# Reshaping a nanobody against L-dopachrome isomerase

A tyrosine on a helix is the landmark of this site on L-dopachrome isomerase from Acariformes, where it shares the surface with other aromatic rings and several lysines.

The target sequence is MPTLEVQTNVDASKLTPELAGKAAQVVADALGKPKSYVIVSFKSAVMSMGGESGPTAIAHLGSIGKIDREMNKKTSKALSAFLVKELGLPEDKFYIMFHNLNKENVGWKGTTFDDFL

The starting nanobody is QVQLVESGGGSVQAGGSLRLSCAASGYTDDFIIMAWFRQAPGKGDERVAVIMPVADSTNYADSVKGRFTISQDNAKNTVYLQMNSLKPEDTALYYCASLSLSSRSRRYDNWGQGTQVTVSS

This is the structural model for those sequences.
């Protein structure tokens, strides 16, 4: 069930299905979850950081589990390296928000993941 | 075509252990739930263990809690059932099942043929 949502002011021509596929693999590897579970979304947005209009991003990573103090450090390292490499973002110009979700709070197939246990 | 093939069944004395394997072949990278079921003569099916990697969760029937452990290999195409402290009432045909991400229902959509476990007193 992992999800990755990224908003950025980086040129929209860089935001491709291929990029989303690569991001899905990075998330899967970082969390130790199958790539087939991962949903990735990239969106273009008007953005600033500190009132400056240079390259920046906001990332949200959601998962049922695999979100904690130590895992987040490792995942942040892997995702940051990916965003720097693929989007040319400066390493200090984006935030990654980690969301540890409860299985009863994630809907799938008309019910919740908890309902399948 | 997905196929599930169980192995590791056999006869064992009460108090013994067995490890069952469920090997999946075919397209398997969208499995989201894998489970072990058992059927004793004259009884309905019982789901004894389930693993749901998408929710980082496992669950067990009360009758086997603390004695059975479900696990999965790193390649995600083999599921195991470690059965410890076996009792005569654990005698059954054990079979595995899977639910794919693409399934249109909550029911399991792939089923194995099973492996027999017989526990002697």
């Amino acid at each position: 069930m992992p999800t990755l949502e990224v908003q950025t002011n980086v040129d929209a021509s860089k935001l491709t299905p291929e990029l989303a596929g690569k991001a899905a693999q990075v998330v899967a590897d970082a969390l130790g979850k199958p790539k087939s579970y991962v949903i990735v979304s990239f969106k273009s947005a008007v953005m600033s950081m500190g009132g400056e209009s240079g390259p920046t991003a906001i990332a949200h990573l959601g998962s049922i589990g695999k979100i904690d103090r130590e895992m987040n450090k490792k995942t942040s390292k892997a995702l940051s390296a990916f965003l720097v490499k693929e989007l040319g973002l400066p390493e200090d110009k984006f935030y990654i928000m980690f969301h540890n979700l409860n299985k009863e709070n994630v809907g799938w197939k008309g019910t919740t993941f908890d309902d399948f246990l | 075509q997905v196929q599930l093939v169980e192995s590791g069944g056999g006869s064992v004395q009460a108090g013994g252990s067995l490890r069952l394997s469920c090997a999946a072949s075919g397209y398997t990278d969208d499995f989201i739930i894998m489970a072990w079921f058992r059927q004793a003569p004259g009884k309905g099916d019982e789901r004894v263990a389930v693993i749901m990697p998408v929710a980082d969760s496992t669950n067990y029937a009360d009758s086997v809690k603390g004695r059975f452990t479900i696990s999965q290999d790193n390649a995600k195409n083999t599921v195991y059932l470690q059965m410890n402290s076996l009792k005569p009432e654990d005698t059954a045909l054990y079979y595995c099942a899977s639910l794919s991400l693409s399934s249109r229902s909550r029911r399991y959509d792939n089923w194995g043929q099973g492996t027999q476990v017989t526990v002697s007193s």

All structures and outcomes here are computed, not measured, and may be mistaken. Numbering runs sequentially along each chain, without an antibody scheme. Each mutant is made from the best design so far, the incumbent, and compared with it.

## Phe31→His

Would Phe31→His tighten or loosen the grip? It is predicted to loosen it greatly. In CDR1, Phe31 makes a backbone hydrogen bond to target Tyr37. With the more polar histidine, no reliable pose emerges, so contacts cannot explain the loss.

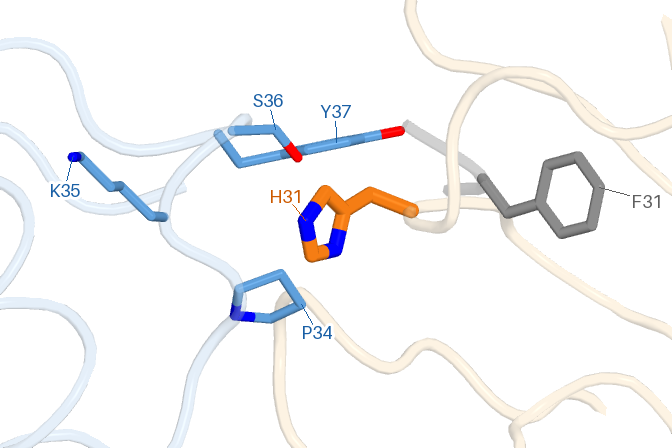
Phe31→His near target Pro34, Ser36 and Tyr37, with the old side chain gray, the new one orange and the target blue. These views use one predicted model apiece and draw its polar contacts as dashes; the text counts only contacts that most of the models share.

## Pro53→Phe + Val54→Ile + Arg106→Lys

Does this trio weaken or strengthen the association? It strengthens the modelled association and becomes the incumbent. In CDR2, Ile54 keeps valine's packing against target Met1, Tyr37 and Phe113, while Phe53 only grazes Tyr37. Lys106 loses arginine's bonds to target Asp115, but binder Asp56 gains a salt bridge to target Lys66. No single substitution can claim the credit.

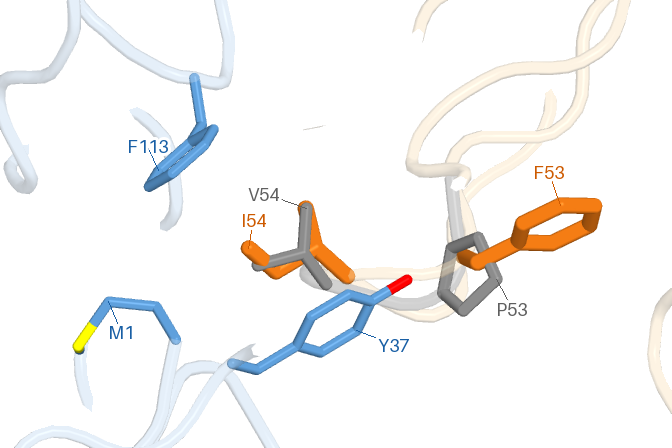
Val54→Ile and Pro53→Phe near target Met1, Tyr37 and Phe113.

## Phe31→Leu + Ser57→Tyr + Ser105→Thr

Do these substitutions help or harm binding? They harm predicted binding badly. The incumbent's Ser57 rests against target Lys103 and Leu117, and its residues 31 and 105 make backbone hydrogen bonds. Tyrosine may be too bulky at 57, but the mutant has no dependable pose to confirm it.

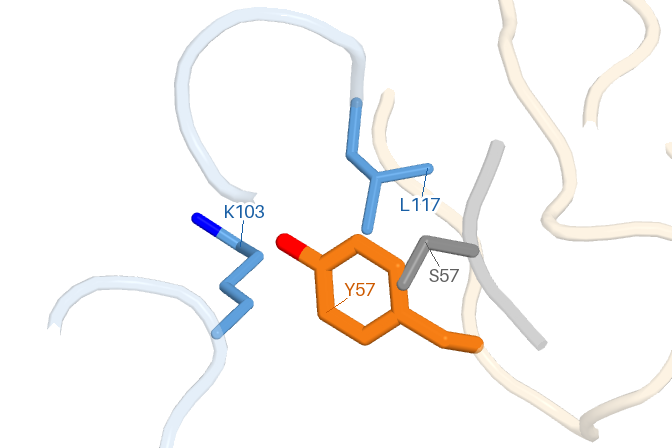
Ser57→Tyr near target Lys103 and Leu117.

## Phe31→Ile

What would you expect from Phe31→Ile? Expect stronger binding, probably, and the substitution is kept. The backbone hydrogen bond to target Tyr37 persists. Binder Arg47 gains a bond to target Phe116's backbone and binder Ala55 meets target Ile64, while Asp56 loses its salt bridge. The benefit may come from a subtle reseating of the binder.

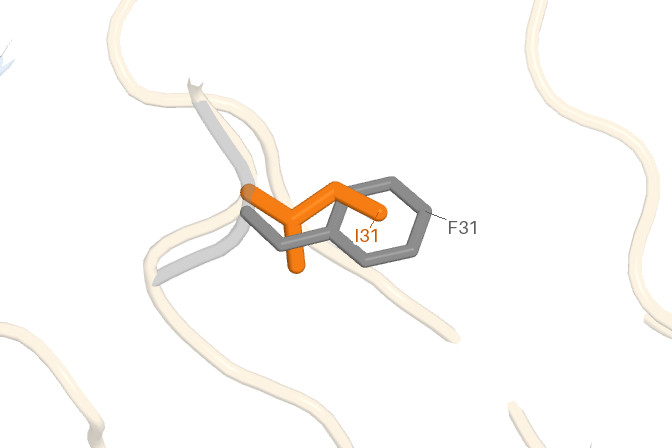
Phe31→Ile, with no target residue close enough to draw.

## Ile32→Thr

Does Ile32→Thr make a better or a worse binder? A worse one, by prediction. Both side chains lie against target Tyr37 and Trp108, but a hydroxyl probably suits those rings less than hydrocarbon does. Binder Leu101 also loses its packing against Tyr37.

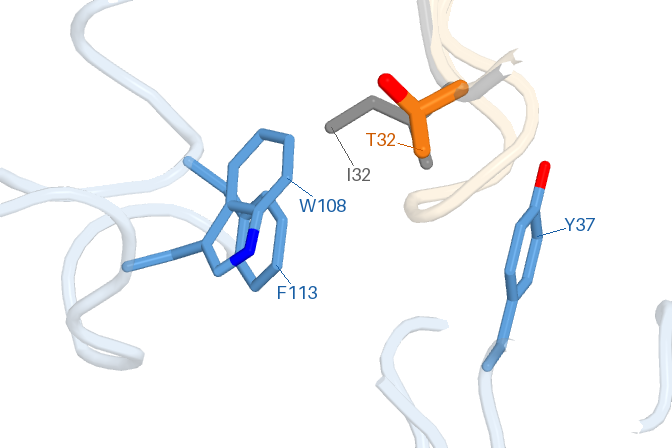
Ile32→Thr near target Tyr37, Trp108 and Phe113.

## Ile54→Val + Asn59→Lys + Ser103→Leu

Is it true that this mutant would outperform the incumbent? No, it is predicted to fall far short. In the incumbent, Asn59 skims target Leu117 and Ser103 makes a backbone hydrogen bond to target Lys109. The mutant cannot be placed reliably. Since the starting design accommodates Val54, suspicion leans toward the other substitutions.

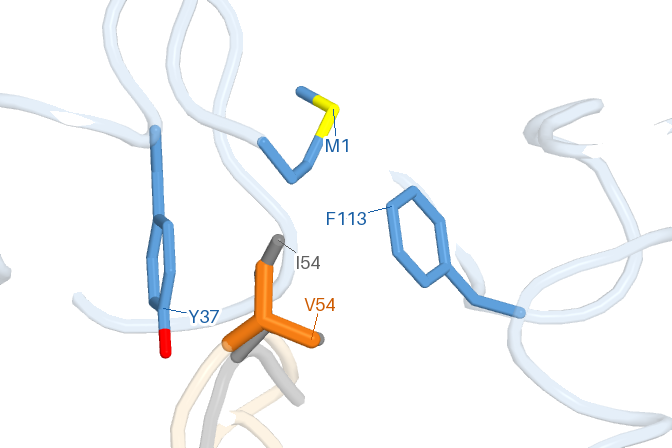
Ile54→Val near target Met1, Tyr37 and Phe113.

## Ile54→Ala

Would Ile54→Ala tighten or loosen the grip? It loosens the computed grip. Alanine touches target Lys33 but gives up the backbone hydrogen bond there, along with packing against target Met1, Tyr37 and Phe113. A methyl group seems too small for this hydrophobic patch.

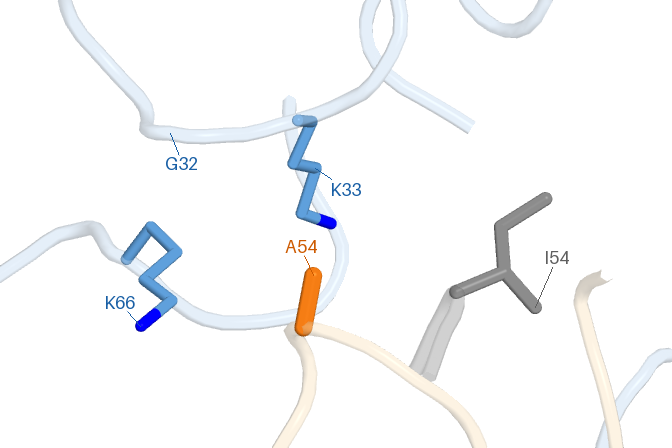
Ile54→Ala near target Gly32, Lys33 and Lys66, with the old binder laid onto the new pose.

## Ile31→Phe + Ile54→Val + Leu99→Arg

Does this combination weaken or strengthen the association? It sharply weakens the predicted association. In CDR3, Arg99 trades leucine's packing against target Trp108 and Phe116 for a hydrogen bond to Phe116's backbone. The pose shifts, and binder Phe31 replaces Ile32 against target Tyr37 and Trp108. The other two substitutions restore starting residues, so the new charge is the likeliest cause.

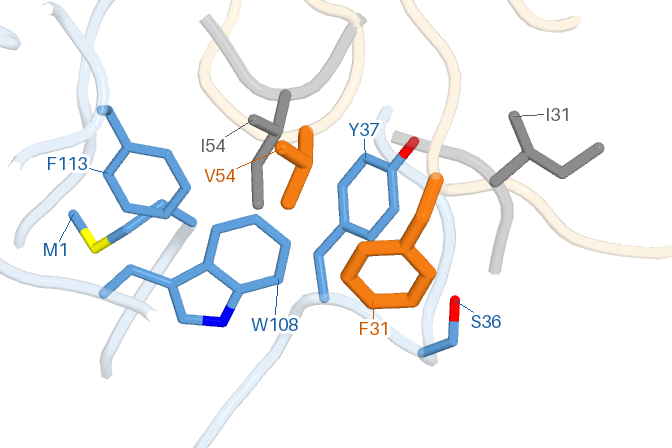
Ile54→Val and Ile31→Phe near target Met1, Tyr37, Trp108 and Phe113.

## Val50→Ser + Asn59→Asp + Leu99→Ile

Do these changes help or harm? They are expected to harm binding severely. Ser50 scarcely reaches target Leu117, which valine packs against, and Ile99 keeps target Phe116 but loses Trp108. Thinner hydrophobic contact in both places plausibly adds up.

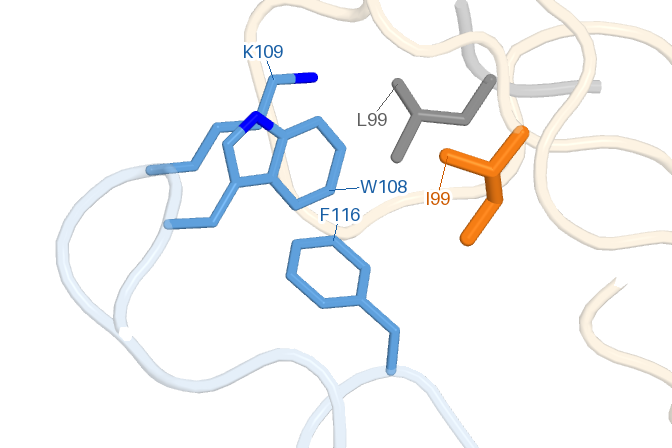
Leu99→Ile near target Trp108, Lys109 and Phe116.

## Asp30→Asn + Val50→Ala + Thr58→Lys

What would you expect from this set? Expect weaker binding, most likely. Asn30, like aspartate, only brushes target Ser36, and Lys58 finds no lasting partner. Ala50 and binder Ser57 both lose their packing against target Leu117, again suggesting that valine's bulk matters at 50.

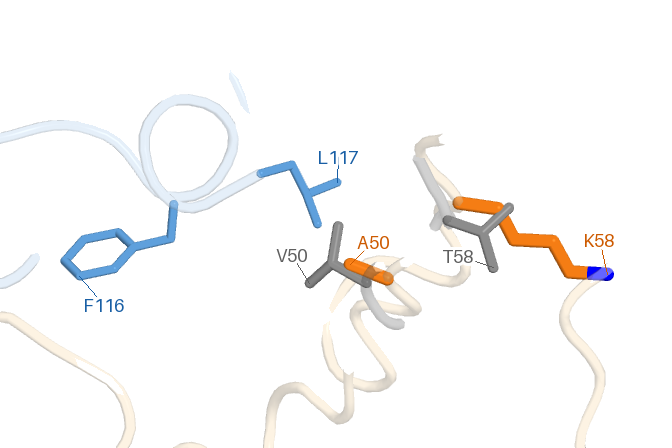
Val50→Ala and Thr58→Lys near target Phe116 and Leu117.

## Ile32→Val + Ser105→Gly + Arg107→Glu

Is this mutant a better or a worse binder? It is a better binder in the prediction, and the new incumbent. Val32 stays against target Tyr37 and Trp108, with threonine's shape but no hydroxyl. Gly105 keeps the backbone hydrogen bond to target Lys109, and position 107 still has no stable contact. Binder Ser103 and Lys106 gain hydrogen bonds to target Lys109 and Asp115 respectively, perhaps because CDR3 settles differently.

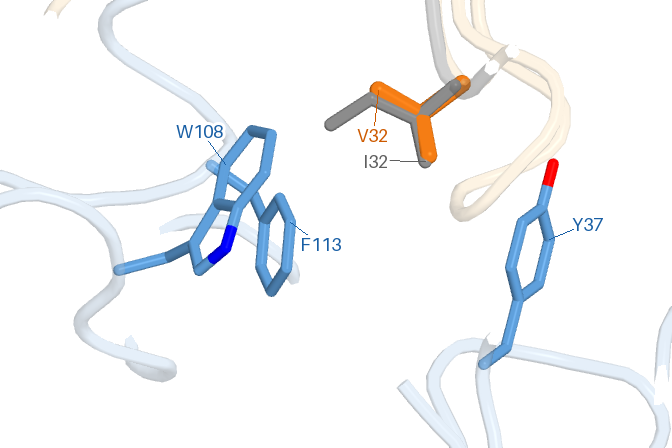
Ile32→Val near target Tyr37, Trp108 and Phe113.

## Ile33→Val + Ile54→Met + Ser57→Val

Is it true that this trio would beat the incumbent? No, its computed binding is far poorer. The shorter Val33 loses target Phe116. Met54 keeps target Tyr37 and Phe113 but loses Met1 and the backbone bond to Lys33. Val57 preserves serine's contacts, so the trouble probably lies at 33 or 54.

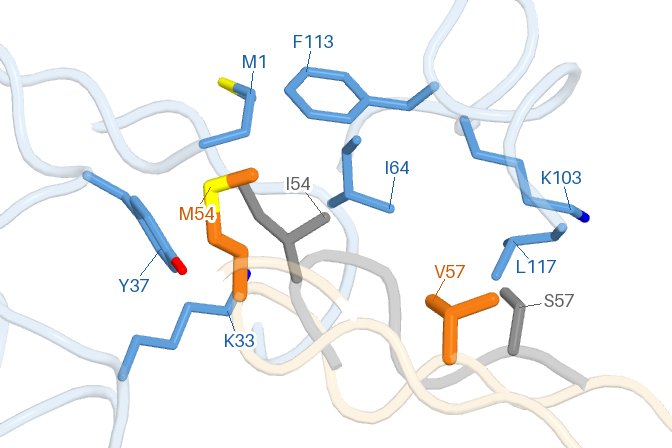
Ile54→Met and Ser57→Val near target Tyr37, Lys103, Phe113 and Leu117.

## Leu101→Ile + Ser103→Asn + Lys106→Thr

Would these CDR3 substitutions tighten or loosen the grip? They loosen the modelled grip considerably. Ile101 loses target Ser36, Asn103 retains only the backbone bond to target Lys109, and Thr106 forfeits the salt bridge and hydrogen bond to target Asp115. The loop appears to lose much of its polar anchoring.

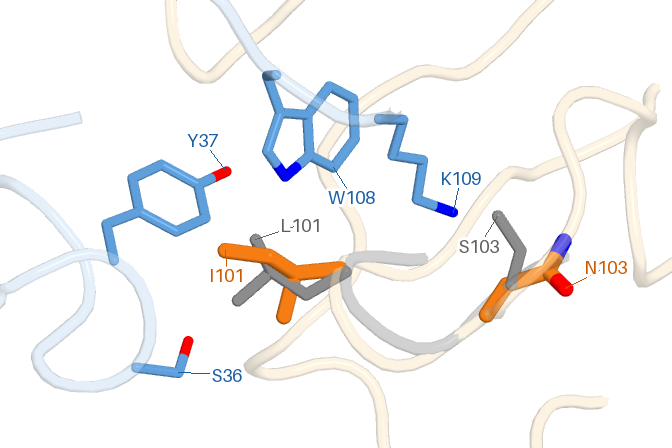
Leu101→Ile and Ser103→Asn near target Ser36, Tyr37, Trp108 and Lys109.

## Asp30→Asn + Leu99→Ile + Leu101→Ile

Does this mutant weaken or strengthen the association? It is predicted to weaken it. Position 30 remains marginal, while both isoleucines lose the contact that the leucines make with target Trp108. Isoleucine is just as hydrophobic but branches nearer the backbone, so shape is probably the issue.

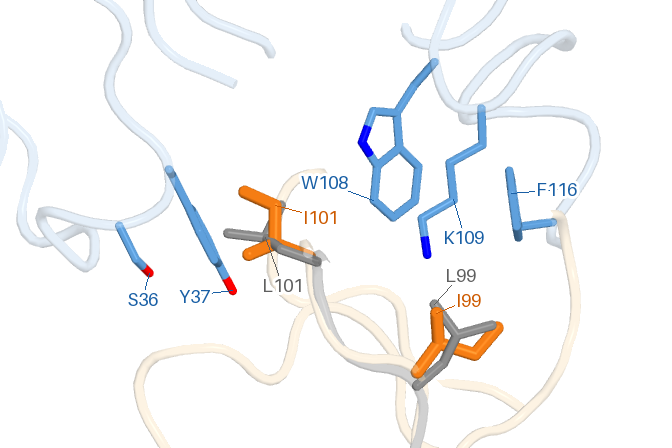
Leu101→Ile and Leu99→Ile near target Tyr37, Trp108 and Phe116.

## Ile31→Phe + Ile54→Val + Leu99→Arg

Does this trio help or harm the present incumbent? It does great harm to predicted binding. As before, the pose shifts, Arg99 abandons leucine's aromatic packing, and binder Phe31 takes over target Tyr37 and Trp108 from residue 32. Having valine at 32 does not prevent the rearrangement.

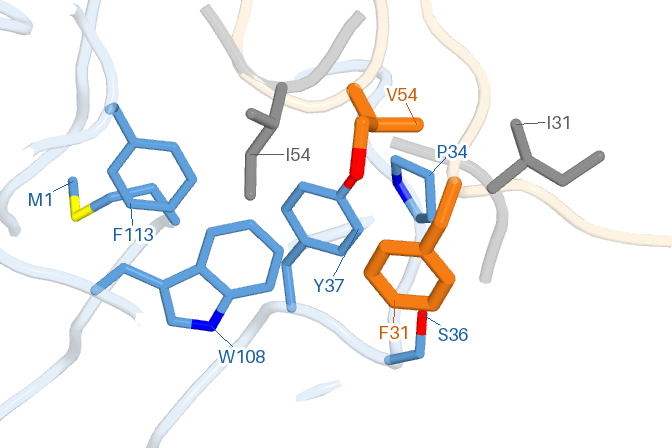
Ile54→Val and Ile31→Phe near target Pro34, Tyr37 and Trp108.

## Ile54→Val + Ser57→Ala + Lys106→Arg

What would you expect from these substitutions? Expect stronger binding, probably, and all three are carried forward. Val54 loses target Met1 but holds Tyr37 and Phe113, while Ala57 keeps target Lys103 and Leu117. Arg106 leaves target Asp115 to bond with the backbones of Lys109 and Gly110, as its multiple hydrogen donors allow. Binder Asp56 also regains its salt bridge. These polar gains may explain the result, though no substitution is isolated.

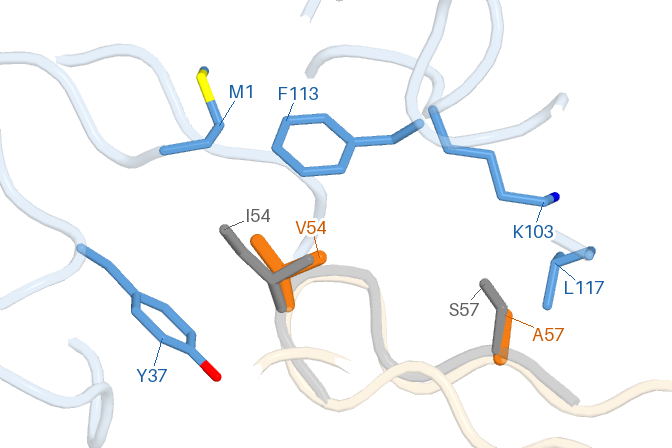
Ile54→Val and Ser57→Ala near target Tyr37, Lys103, Phe113 and Leu117.

## Val32→Thr + Phe53→His + Leu99→Ile

Is it true that this mutant would surpass the incumbent? No, it is expected to bind far more weakly. His53 gains a hydrogen bond to target Gly32's backbone, but Thr32 puts a hydroxyl beside target Tyr37 and Trp108, and Ile99 again loses Trp108. Together with the loss of binder Asp56's salt bridge, these costs seem to outweigh the new bonds.

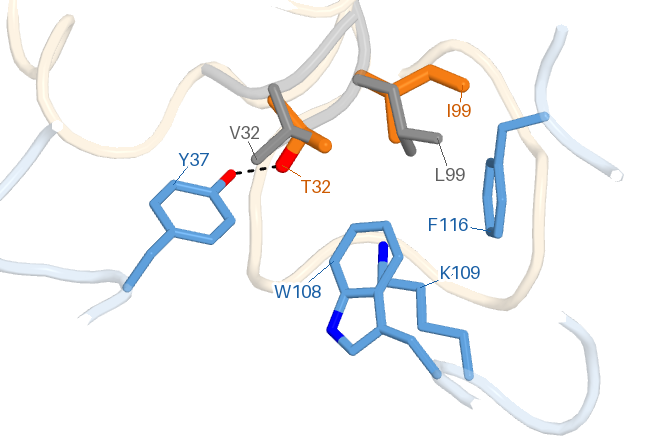
Val32→Thr and Leu99→Ile near target Tyr37, Trp108 and Phe116.

## What this target wants

The best design, predicted to bind far better than the start, carries Phe31→Ile + Ile32→Val + Pro53→Phe + Ser57→Ala + Ser105→Gly + Arg107→Glu.

Its sequence is QVQLVESGGGSVQAGGSLRLSCAASGYTDDIVIMAWFRQAPGKGDERVAVIMFVADATNYADSVKGRFTISQDNAKNTVYLQMNSLKPEDTALYYCASLSLSSRGREYDNWGQGTQVTVSS

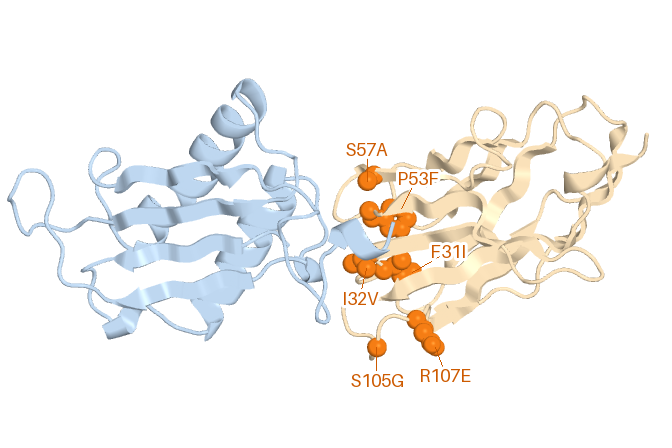
The final complex, with the target pale blue, the binder pale orange and side chains that differ from the start as orange spheres.

The predictions favor aliphatic binder side chains against the target's rings: valine or isoleucine at 32 and 54 beside Tyr37, isoleucine at 33 on Phe116, and leucine at 99 and 101 against Trp108. They also favor isoleucine at 31, with valine at 50 and a small residue at 57 beside target Leu117. Around this core, binder Ser103, Gly105 and Arg106 hydrogen-bond to the target's Lys109 loop, and binder Asp56 pairs with target Lys66.

Single substitutions argue against histidine at 31, threonine at 32 and alanine at 54. With less certainty, because the changes come in groups, the predictions also disfavor shrinking 33 or 50, putting a bulky ring at 57, adding charge at 99, or changing the branching of Leu99 and Leu101.